The target is the glucose PTS transporter subunit EIIB from Enterobacteriaceae.

Target sequence: MDSQITQRLIPAFGGDDNIEHVEACITRLRVTVKDLNKVDSEALQNEGALGVIIIGQQVHAIFGRQSDALRQLLYEHFDQ

Starting minibinder sequence: NHNHNGGGSPAEIRRAYRKIDEAADKIKSKTNRREMKKMARKFREMGMSYADILDLYELAQELAA

Here is the predicted structure of the unmutated complex.
């Protein structure tokens, strides 16, 4: 439970309303967004993303080892 | 059981990074190609696990397709 990191990540993806879907792989988050212009790549990198790659409407944020923990925290946030 | 660690001998790690570089060279987007190579360099510097490296390779293949 690090609610502070979730509170910073969600705005970096453009806010609750901009986030359509969150998936995770071993080393990355895959976040589908409505509006790519609201995604703040620098903010994601400030939070630990090694890089950000856009494929279509999917933002691939490369968080490495912490990706699964971040996915779980994001799932808990949206499950509210 | 040594197989449960997912491999990751030094030789396997070097091969995985070579595979990433090969896939990255096929990425048509100059921006995505540059980002993939930068991430591979960062993974090397940080000593990322073999599983992490293989997941980055999967992304490189998706970008190269």
């Amino acid at each position: 439970m690090d609610s502070q990191i979730t509170q910073r990540l969600i705005p970096a993806f453009g806010g609750d309303d901009n986030i359509e879907h969150v998936e995770a792989c071993i080393t990355r988050l895959r976040v589908t967004v409505k509006d790519l212009n609201k995604v703040d790549s620098e903010a994601l990198q400030n939070e630990g993303a090694l890089g950000v790659i856009i494929i279509g409407q999917q933002v691939h944020a490369i968080f490495g080892r912490q990706s699964d923990a971040l996915r779980q925290l994001l799932y808990e946030h949206f499950d509210q | 059981n040594h197989n449960h660690n997912g491999g990751g001998s030094p030789a396997e790690i070097r091969r995985a990074y070579r595979k990433i570089d090969e896939a990255a060279d096929k990425i048509k987007s100059k921006t995505n190609r540059r980002e993939m190579k930068k991430m591979a360099r960062k993974f090397r510097e940080m000593g990322m696990s073999y599983a992490d490296i293989l997941d980055l390779y999967e992304l490189a293949q998706e970008l190269a397709a």

All structures and effects described here come from a structural model, so they are plausible predictions that have not been checked by experiment.

## Variant 1: p.Leu59Glu

The swap p.Leu59Glu, in helix 3 of the binder, is expected to reduce affinity sharply. Leu59 rests against the target's Arg28 and His60, whereas the glutamate variant cannot be placed reliably on the target. A negative charge might look attractive beside an arginine, but this spot probably needs leucine's nonpolar surface. The starting design remains the template, the best design so far, on which each new variant is built.

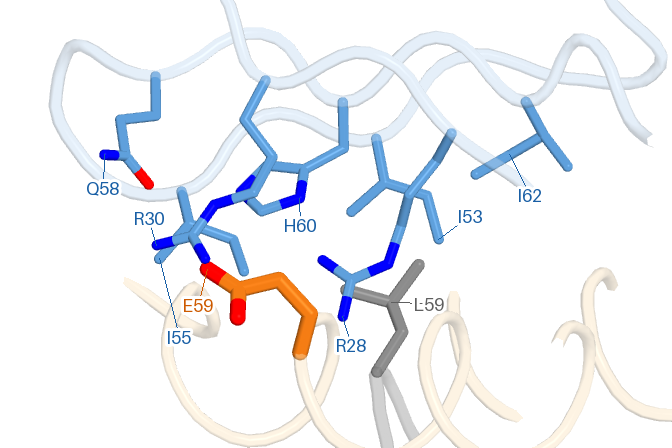
The p.Leu59Glu variant laid onto the earlier design's pose, with the old side chain in gray, the new one in orange and target residues, including Arg28 and His60, in blue. Throughout, dashed lines are the polar contacts of just the one model drawn; the discussion ignores those that don't recur across predictions.

## Variant 2: p.Glu62Asp

A turn further along helix 3, p.Glu62Asp is predicted to be harmful. Glu62 forms a salt bridge with the target's Arg28, which aspartate only grazes. The charge is unchanged, so the likely problem in this template is the shorter reach. Glu62 stays.

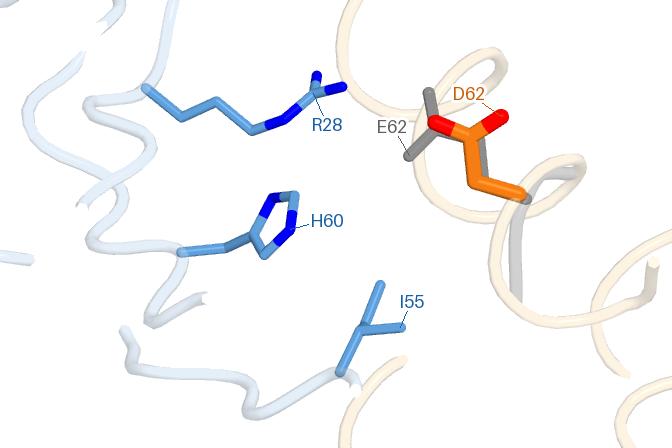
The swap p.Glu62Asp beside target residues Arg28, Ile55 and His60.

## Variant 3: p.Asp55Met

Also in helix 3, p.Asp55Met is predicted to be harmless, with no real gain. Asp55 nestles against the target's Ile26 and Thr27, hydrogen bonds to their backbone and forms a salt bridge with Arg28. Methionine gives up the polar bonds and lies across target Cys25, Ile26 and Thr27.

Elsewhere, binder Asn32 and Glu35 gain hydrogen bonds to the target backbone, while Ala51 and Leu59 lose touch with target Ile26 and His60, respectively. These changes may cancel out, and the template keeps Asp55.

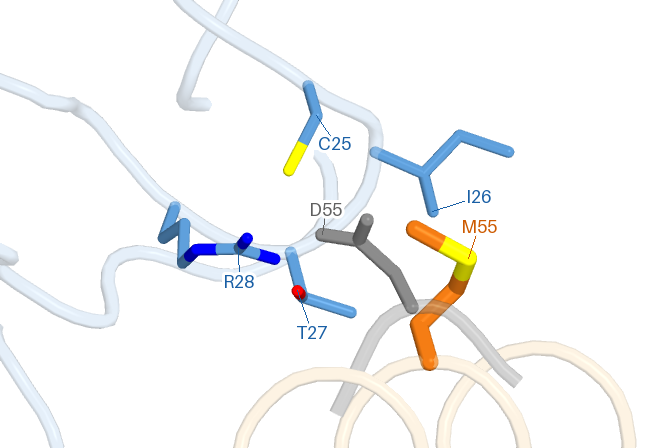
The swap p.Asp55Met with target Cys25, Ile26, Thr27 and Arg28.

## Variant 4: p.Met48Tyr

In the loop between binder helices 2 and 3, p.Met48Tyr is computed to be unfavorable. Met48 only brushes the target's Thr27 and Gly64, and with tyrosine the model finds no trustworthy arrangement of the complex. A rigid ring may be hard to accommodate, though the contacts cannot confirm that. The swap is dropped.

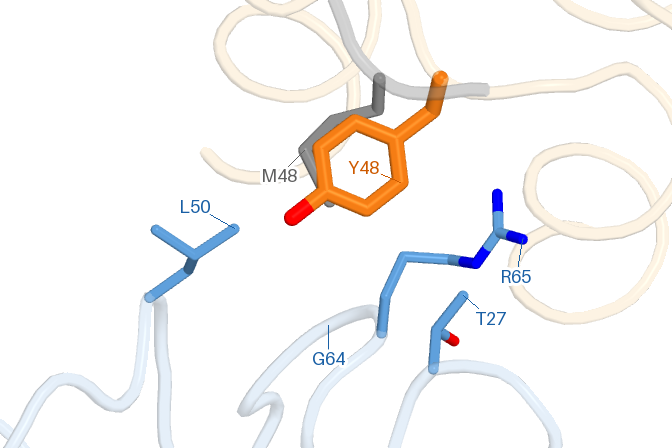
The swap p.Met48Tyr near target Thr27, Leu50, Gly64 and Arg65.

## Variant 5: p.Asp55Glu

Lengthening the binder's acid with p.Asp55Glu is expected to reduce affinity. Glutamate keeps the salt bridge to target Arg28 and the hydrogen bond to the Ile26 backbone, and it reaches Cys25. However, the bond to the target's Thr27 backbone disappears, as does the contact of binder Ala51 with Ile26. The longer acid seems to fit this target loop less neatly, so Asp55 stays.

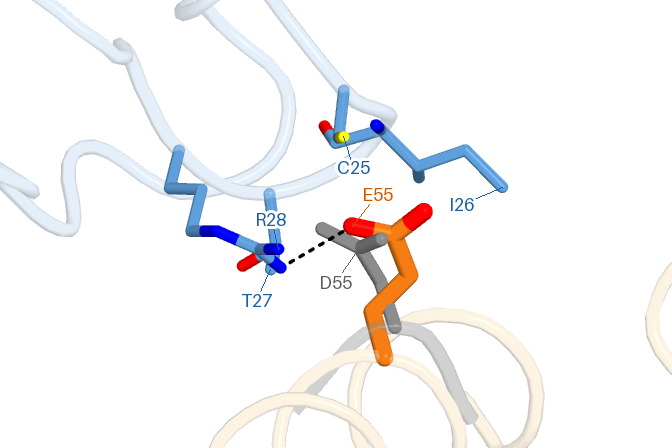
A view of p.Asp55Glu against target residues Cys25 through Arg28.

## Variant 6: p.Asp55His and p.Glu58Arg

Together, the helix 3 swaps p.Asp55His and p.Glu58Arg are predicted to be harmful. Histidine still touches target Ile26 and Thr27 but lacks aspartate's hydrogen bonds and salt bridge. Binder Glu58 skims target Arg28, while its replacement finds no lasting partner.

The changes elsewhere match those of the harmless p.Asp55Met, so lost polar bonds alone are a poor explanation. Histidine's shape or the added positive charge near Arg28 could be responsible. Neither swap is kept.

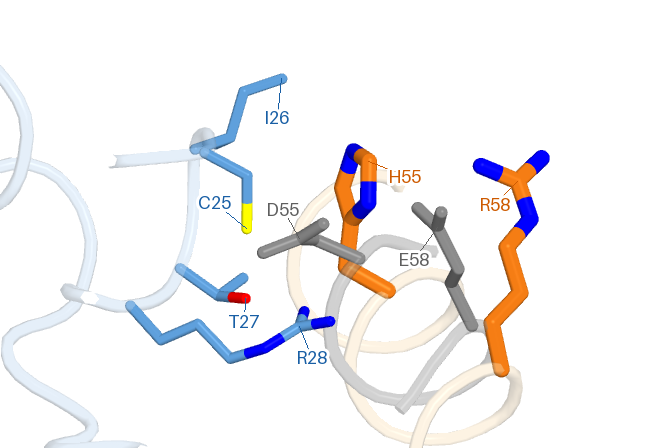
The swaps p.Asp55His and p.Glu58Arg with target Ile26, Thr27 and Arg28.

## Variant 7: p.Met39Val

In binder helix 2, p.Met39Val is expected to enhance affinity greatly. Met39 spreads over the target's Gly51, Ile53 and Ile62, while valine touches only Ile62. The gains appear nearby: binder Asn32 hydrogen bonds to the backbone of target Ile54, and binder Glu35 settles against target Val52 and bonds to its backbone.

A compact side chain probably lets the helix sit more snugly along this target strand, even though the residue itself touches less. This variant becomes the template.

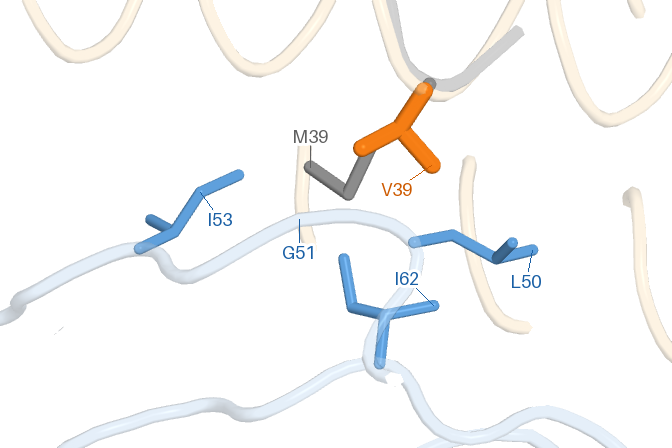
The swap p.Met39Val among target Leu50, Gly51, Ile53 and Ile62.

## Variant 8: p.Leu63Tyr

Near the end of helix 3, p.Leu63Tyr is computed to be strongly unfavorable. Leu63 leans on the target's Ile53 and Ile55. Tyrosine keeps both and adds contact with Ile54, including a backbone hydrogen bond, while binder Asp55 gains a hydrogen bond to target Thr27. These contacts do not explain the result, although the ring may be too bulky for the site. The template is unchanged.

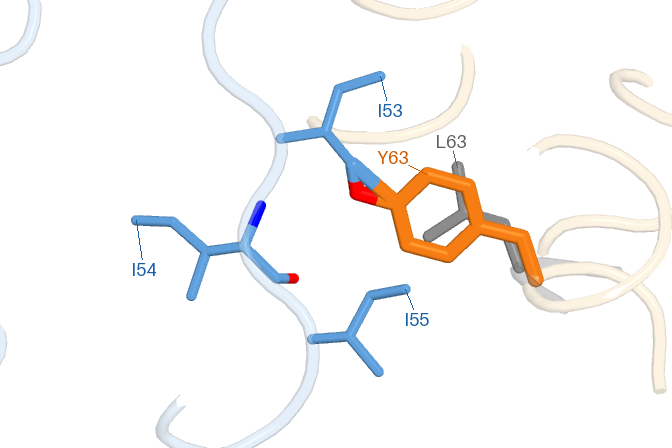
The swap p.Leu63Tyr beside target Ile53, Ile54 and Ile55.

## Variant 9: p.Phe43Val

Affinity is expected to fall with p.Phe43Val in helix 2. The Phe43 ring spans the target's Thr27, Leu50 and Ile62, but valine scarcely reaches Leu50. Binder Asp55 and Leu56 gain interactions with target Thr27, apparently too little to replace that hydrophobic coverage. Phe43 is retained.

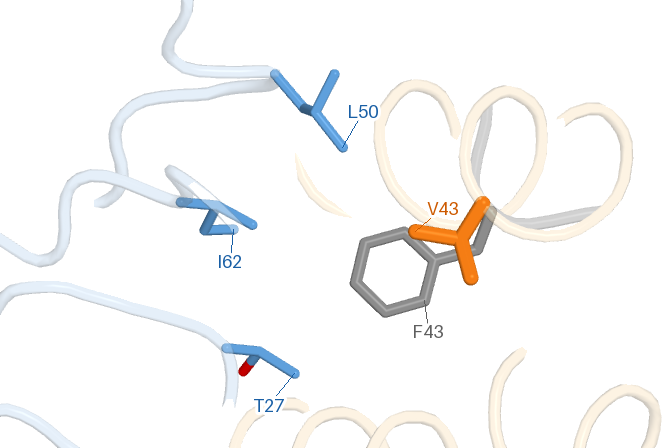
The swap p.Phe43Val facing target Thr27, Leu50 and Ile62.

## Variant 10: p.Lys42Met

The neighboring swap p.Lys42Met is predicted to be harmful. Lys42 lies along target Leu50 and hydrogen bonds to its backbone. Methionine preserves the nonpolar contact but has no amino group to donate the bond, which may account for the setback in this template. Binder Asp55 also trades its packing against target Thr27 for a hydrogen bond. Lys42 stays.

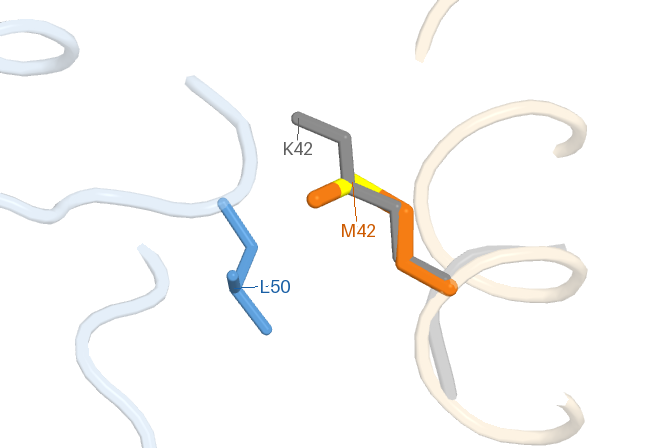
A close view of p.Lys42Met and target Leu50.

## Variant 11: p.Leu63Trp

Back in helix 3, p.Leu63Trp is expected to reduce affinity substantially. Where leucine touches both Ile53 and Ile55 of the target, tryptophan keeps only Ile55, and binder Glu35 no longer rests against target Val52. Taken with the tyrosine result, this suggests that position 63 has little room for a large aromatic group. The swap is set aside.

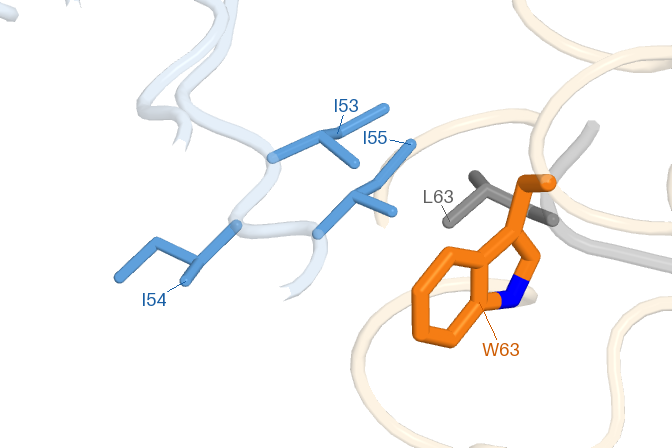
The swap p.Leu63Trp alongside target Ile53, Ile54 and Ile55.

## Variant 12: p.Met48Thr and p.Ala51Trp

Combining p.Met48Thr in the binder's loop with p.Ala51Trp in helix 3 is computed to be about neutral. In the template, Met48 has only glancing contact with target Thr27 and Gly64, as does Ala51 with target Ile26. Neither replacement engages the target consistently, though binder Asp55 gains a hydrogen bond to Thr27. Both positions seem peripheral, even if tyrosine shows that position 48 does not accept everything. The pair is not carried forward.

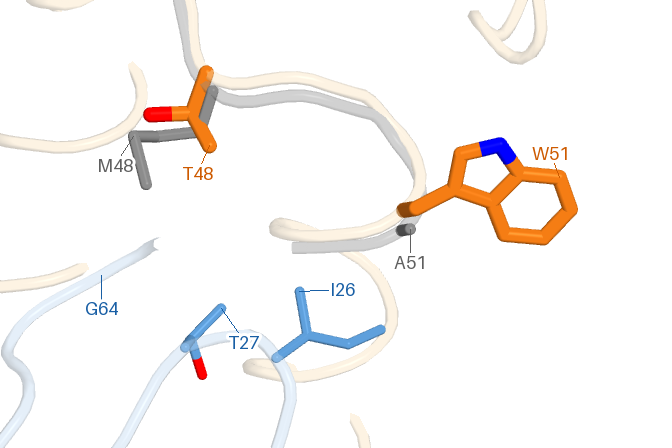
The swaps p.Met48Thr and p.Ala51Trp near target Ile26, Thr27 and Gly64.

## Variant 13: p.Glu35Trp

In helix 2, p.Glu35Trp is computed to be unfavorable. Like glutamate, tryptophan covers target Gly51, Val52 and Ile53 and hydrogen bonds to the Val52 backbone. It also reaches target Gln45, but binder Met36 loses its hold on target Ile53. The large ring may win its extra contact at the expense of its neighbor's fit. The template keeps Glu35.

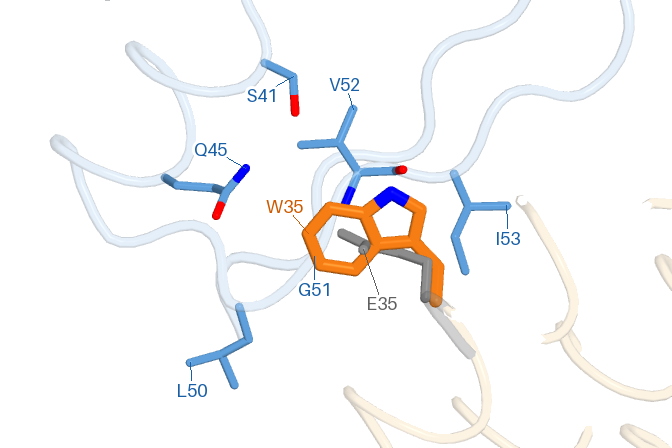
The swap p.Glu35Trp with target Gln45, Gly51, Val52 and Ile53.

## Variant 14: p.Met36Leu and p.Lys42Glu

The helix 2 pair p.Met36Leu and p.Lys42Glu is expected to reduce affinity. Leucine preserves methionine's contact with target Ile53, whereas glutamate loses lysine's backbone hydrogen bond to target Leu50 and most of the contact. Binder Glu35 loses packing against target Val52, and binder Asp55 gains a bond to target Thr27. Position 42 is the likelier cause, given the p.Lys42Met result, but neither swap is tested alone. Both are discarded.

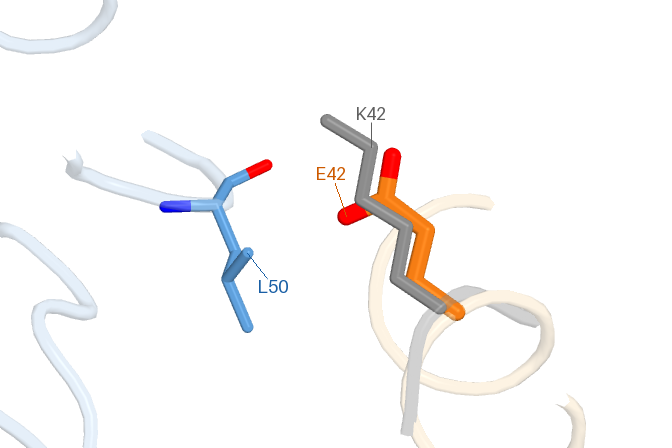
The swap p.Lys42Glu next to target Leu50.

## Variant 15: p.Asn32Lys

Early in helix 2, p.Asn32Lys is expected to leave affinity about the same. Lysine hydrogen bonds to the backbone of target Ile54, as asparagine does, although binder Glu35 loses its packing against target Val52. Keeping the bond may be what makes the exchange tolerable. Asn32 remains in the template.

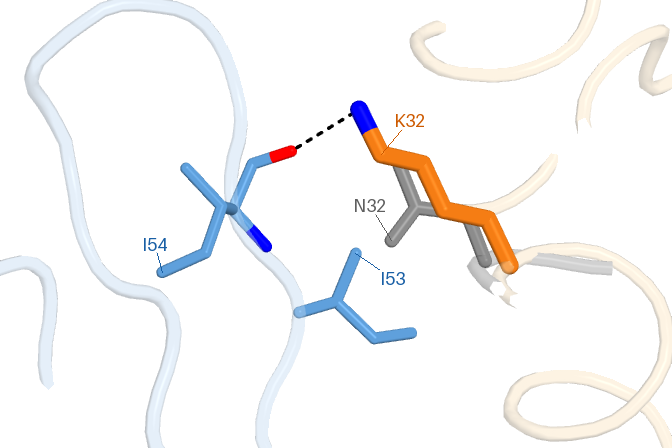
The swap p.Asn32Lys beside target Ile53 and Ile54.

## Variant 16: p.Asp52Glu

The helix 3 swap p.Asp52Glu is predicted to be helpful. Asp52 sits against target Thr27, and glutamate keeps that contact while extending to target Arg65 to form a salt bridge. The extra methylene probably supplies the necessary reach.

Meanwhile, binder Asp55 exchanges its bond to the Thr27 backbone for another hydrogen bond to that residue, and binder Leu59 loses contact with target His60. The new template carries both Val39 and Glu52.

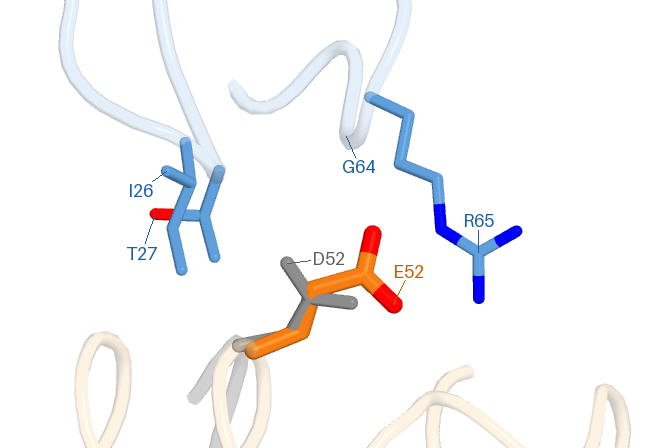
The swap p.Asp52Glu with target Ile26, Thr27, Gly64 and Arg65.

## Variant 17: p.Asn32Leu

A large reduction in affinity is expected from p.Asn32Leu in helix 2. Leucine loses the hydrogen bond to the backbone of target Ile54 and only skims Ile53. Binder Glu35 and Met36 also lose packing along the target's Gly51 to Ile53 stretch, although binder Asp55 and Leu59 recover the interactions lost in the previous variant.

Since lysine is tolerated here, a hydrogen-bonding side chain seems to anchor this end of the helix. Asn32 stays.

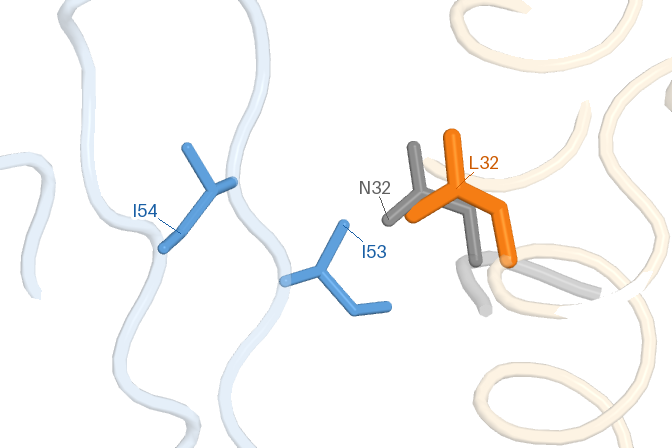
A view of p.Asn32Leu with target Ile53 and Ile54.

## Variant 18: p.Glu62Arg and p.Leu63Ala

At the end of helix 3, p.Glu62Arg and p.Leu63Ala are together computed to be favorable. In this template, Glu62 no longer bridges to target Arg28 and merely brushes target Ile55. Arginine brings a like charge close to Arg28, and alanine gives up most of leucine's contact with target Ile53 and Ile55, so the local contacts do not explain the gain.

Helix 2 changes too: Asn32 meets target Ile53, Glu35 hydrogen bonds to target Gln45, and Val39 reaches target Leu50. In exchange, Glu35 leaves target Gly51 and Ile53, and binder Lys42 loses its backbone bond to Leu50. Less bulk at position 63 may let the binder settle differently, but neither swap can be credited alone. Both are kept.

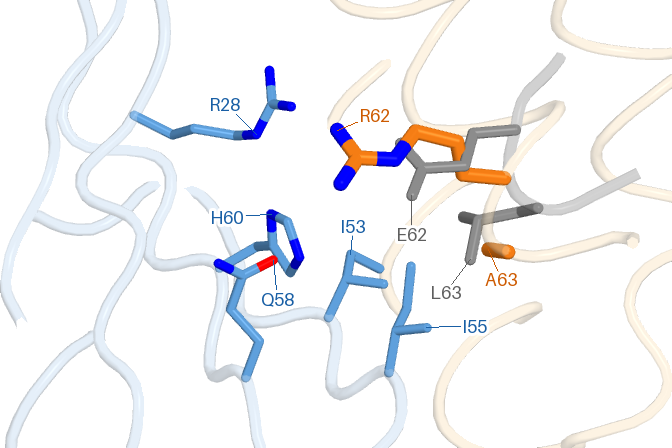
The swaps p.Glu62Arg and p.Leu63Ala with target Arg28, Ile53, Ile55, Gln58 and His60.

## What the target wants from a binder

The best design overall carries p.Met39Val, p.Asp52Glu, p.Glu62Arg and p.Leu63Ala, a combination expected to enhance affinity greatly over the start.

Final sequence: NHNHNGGGSPAEIRRAYRKIDEAADKIKSKTNRREMKKVARKFREMGMSYAEILDLYELAQRAAA

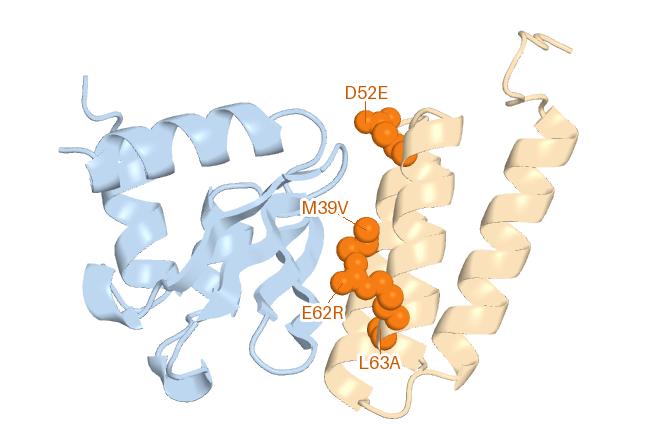
The whole final complex, with the target in pale blue, the binder in pale orange and the side chains that differ from the start as orange spheres.

The predictions favor a well-fitted hydrophobic center over the target's Leu50, Ile53 and Ile62. On the binder, that means a compact valine at 39 and a broad phenylalanine at 43, flanked by Met36 and Met46. Nonpolar Leu59 adds contact with target Arg28, Ile53 and His60.

Around this center, they favor polar side chains of suitable length. Binder position 32 needs a residue such as asparagine or lysine that can hydrogen bond to the backbone of target Ile54. Glu35 bonds to the backbone of target Val52 and joins binder Lys38 in bonding to target Gln45. Lysine is the best residue tried at 42, though its hydrogen bond is absent from the final design. Facing the target's loops, Glu52 reaches target Arg65, while the shorter Asp55 fits against Ile26 and Thr27 and pairs with Arg28. Methionine does about as well at 55, and Arg62 and Ala63 are supported only as a pair.

The predictions weigh most heavily against glutamate at binder position 59, leucine at 32 and large aromatic residues at 63. They also disfavor shrinking Phe43, lengthening Asp55 to glutamate, shortening Glu62 to aspartate and placing bulky rings at 35 or 48. On this target, a side chain that lets its neighbors fit appears to be worth more than one that simply touches more surface.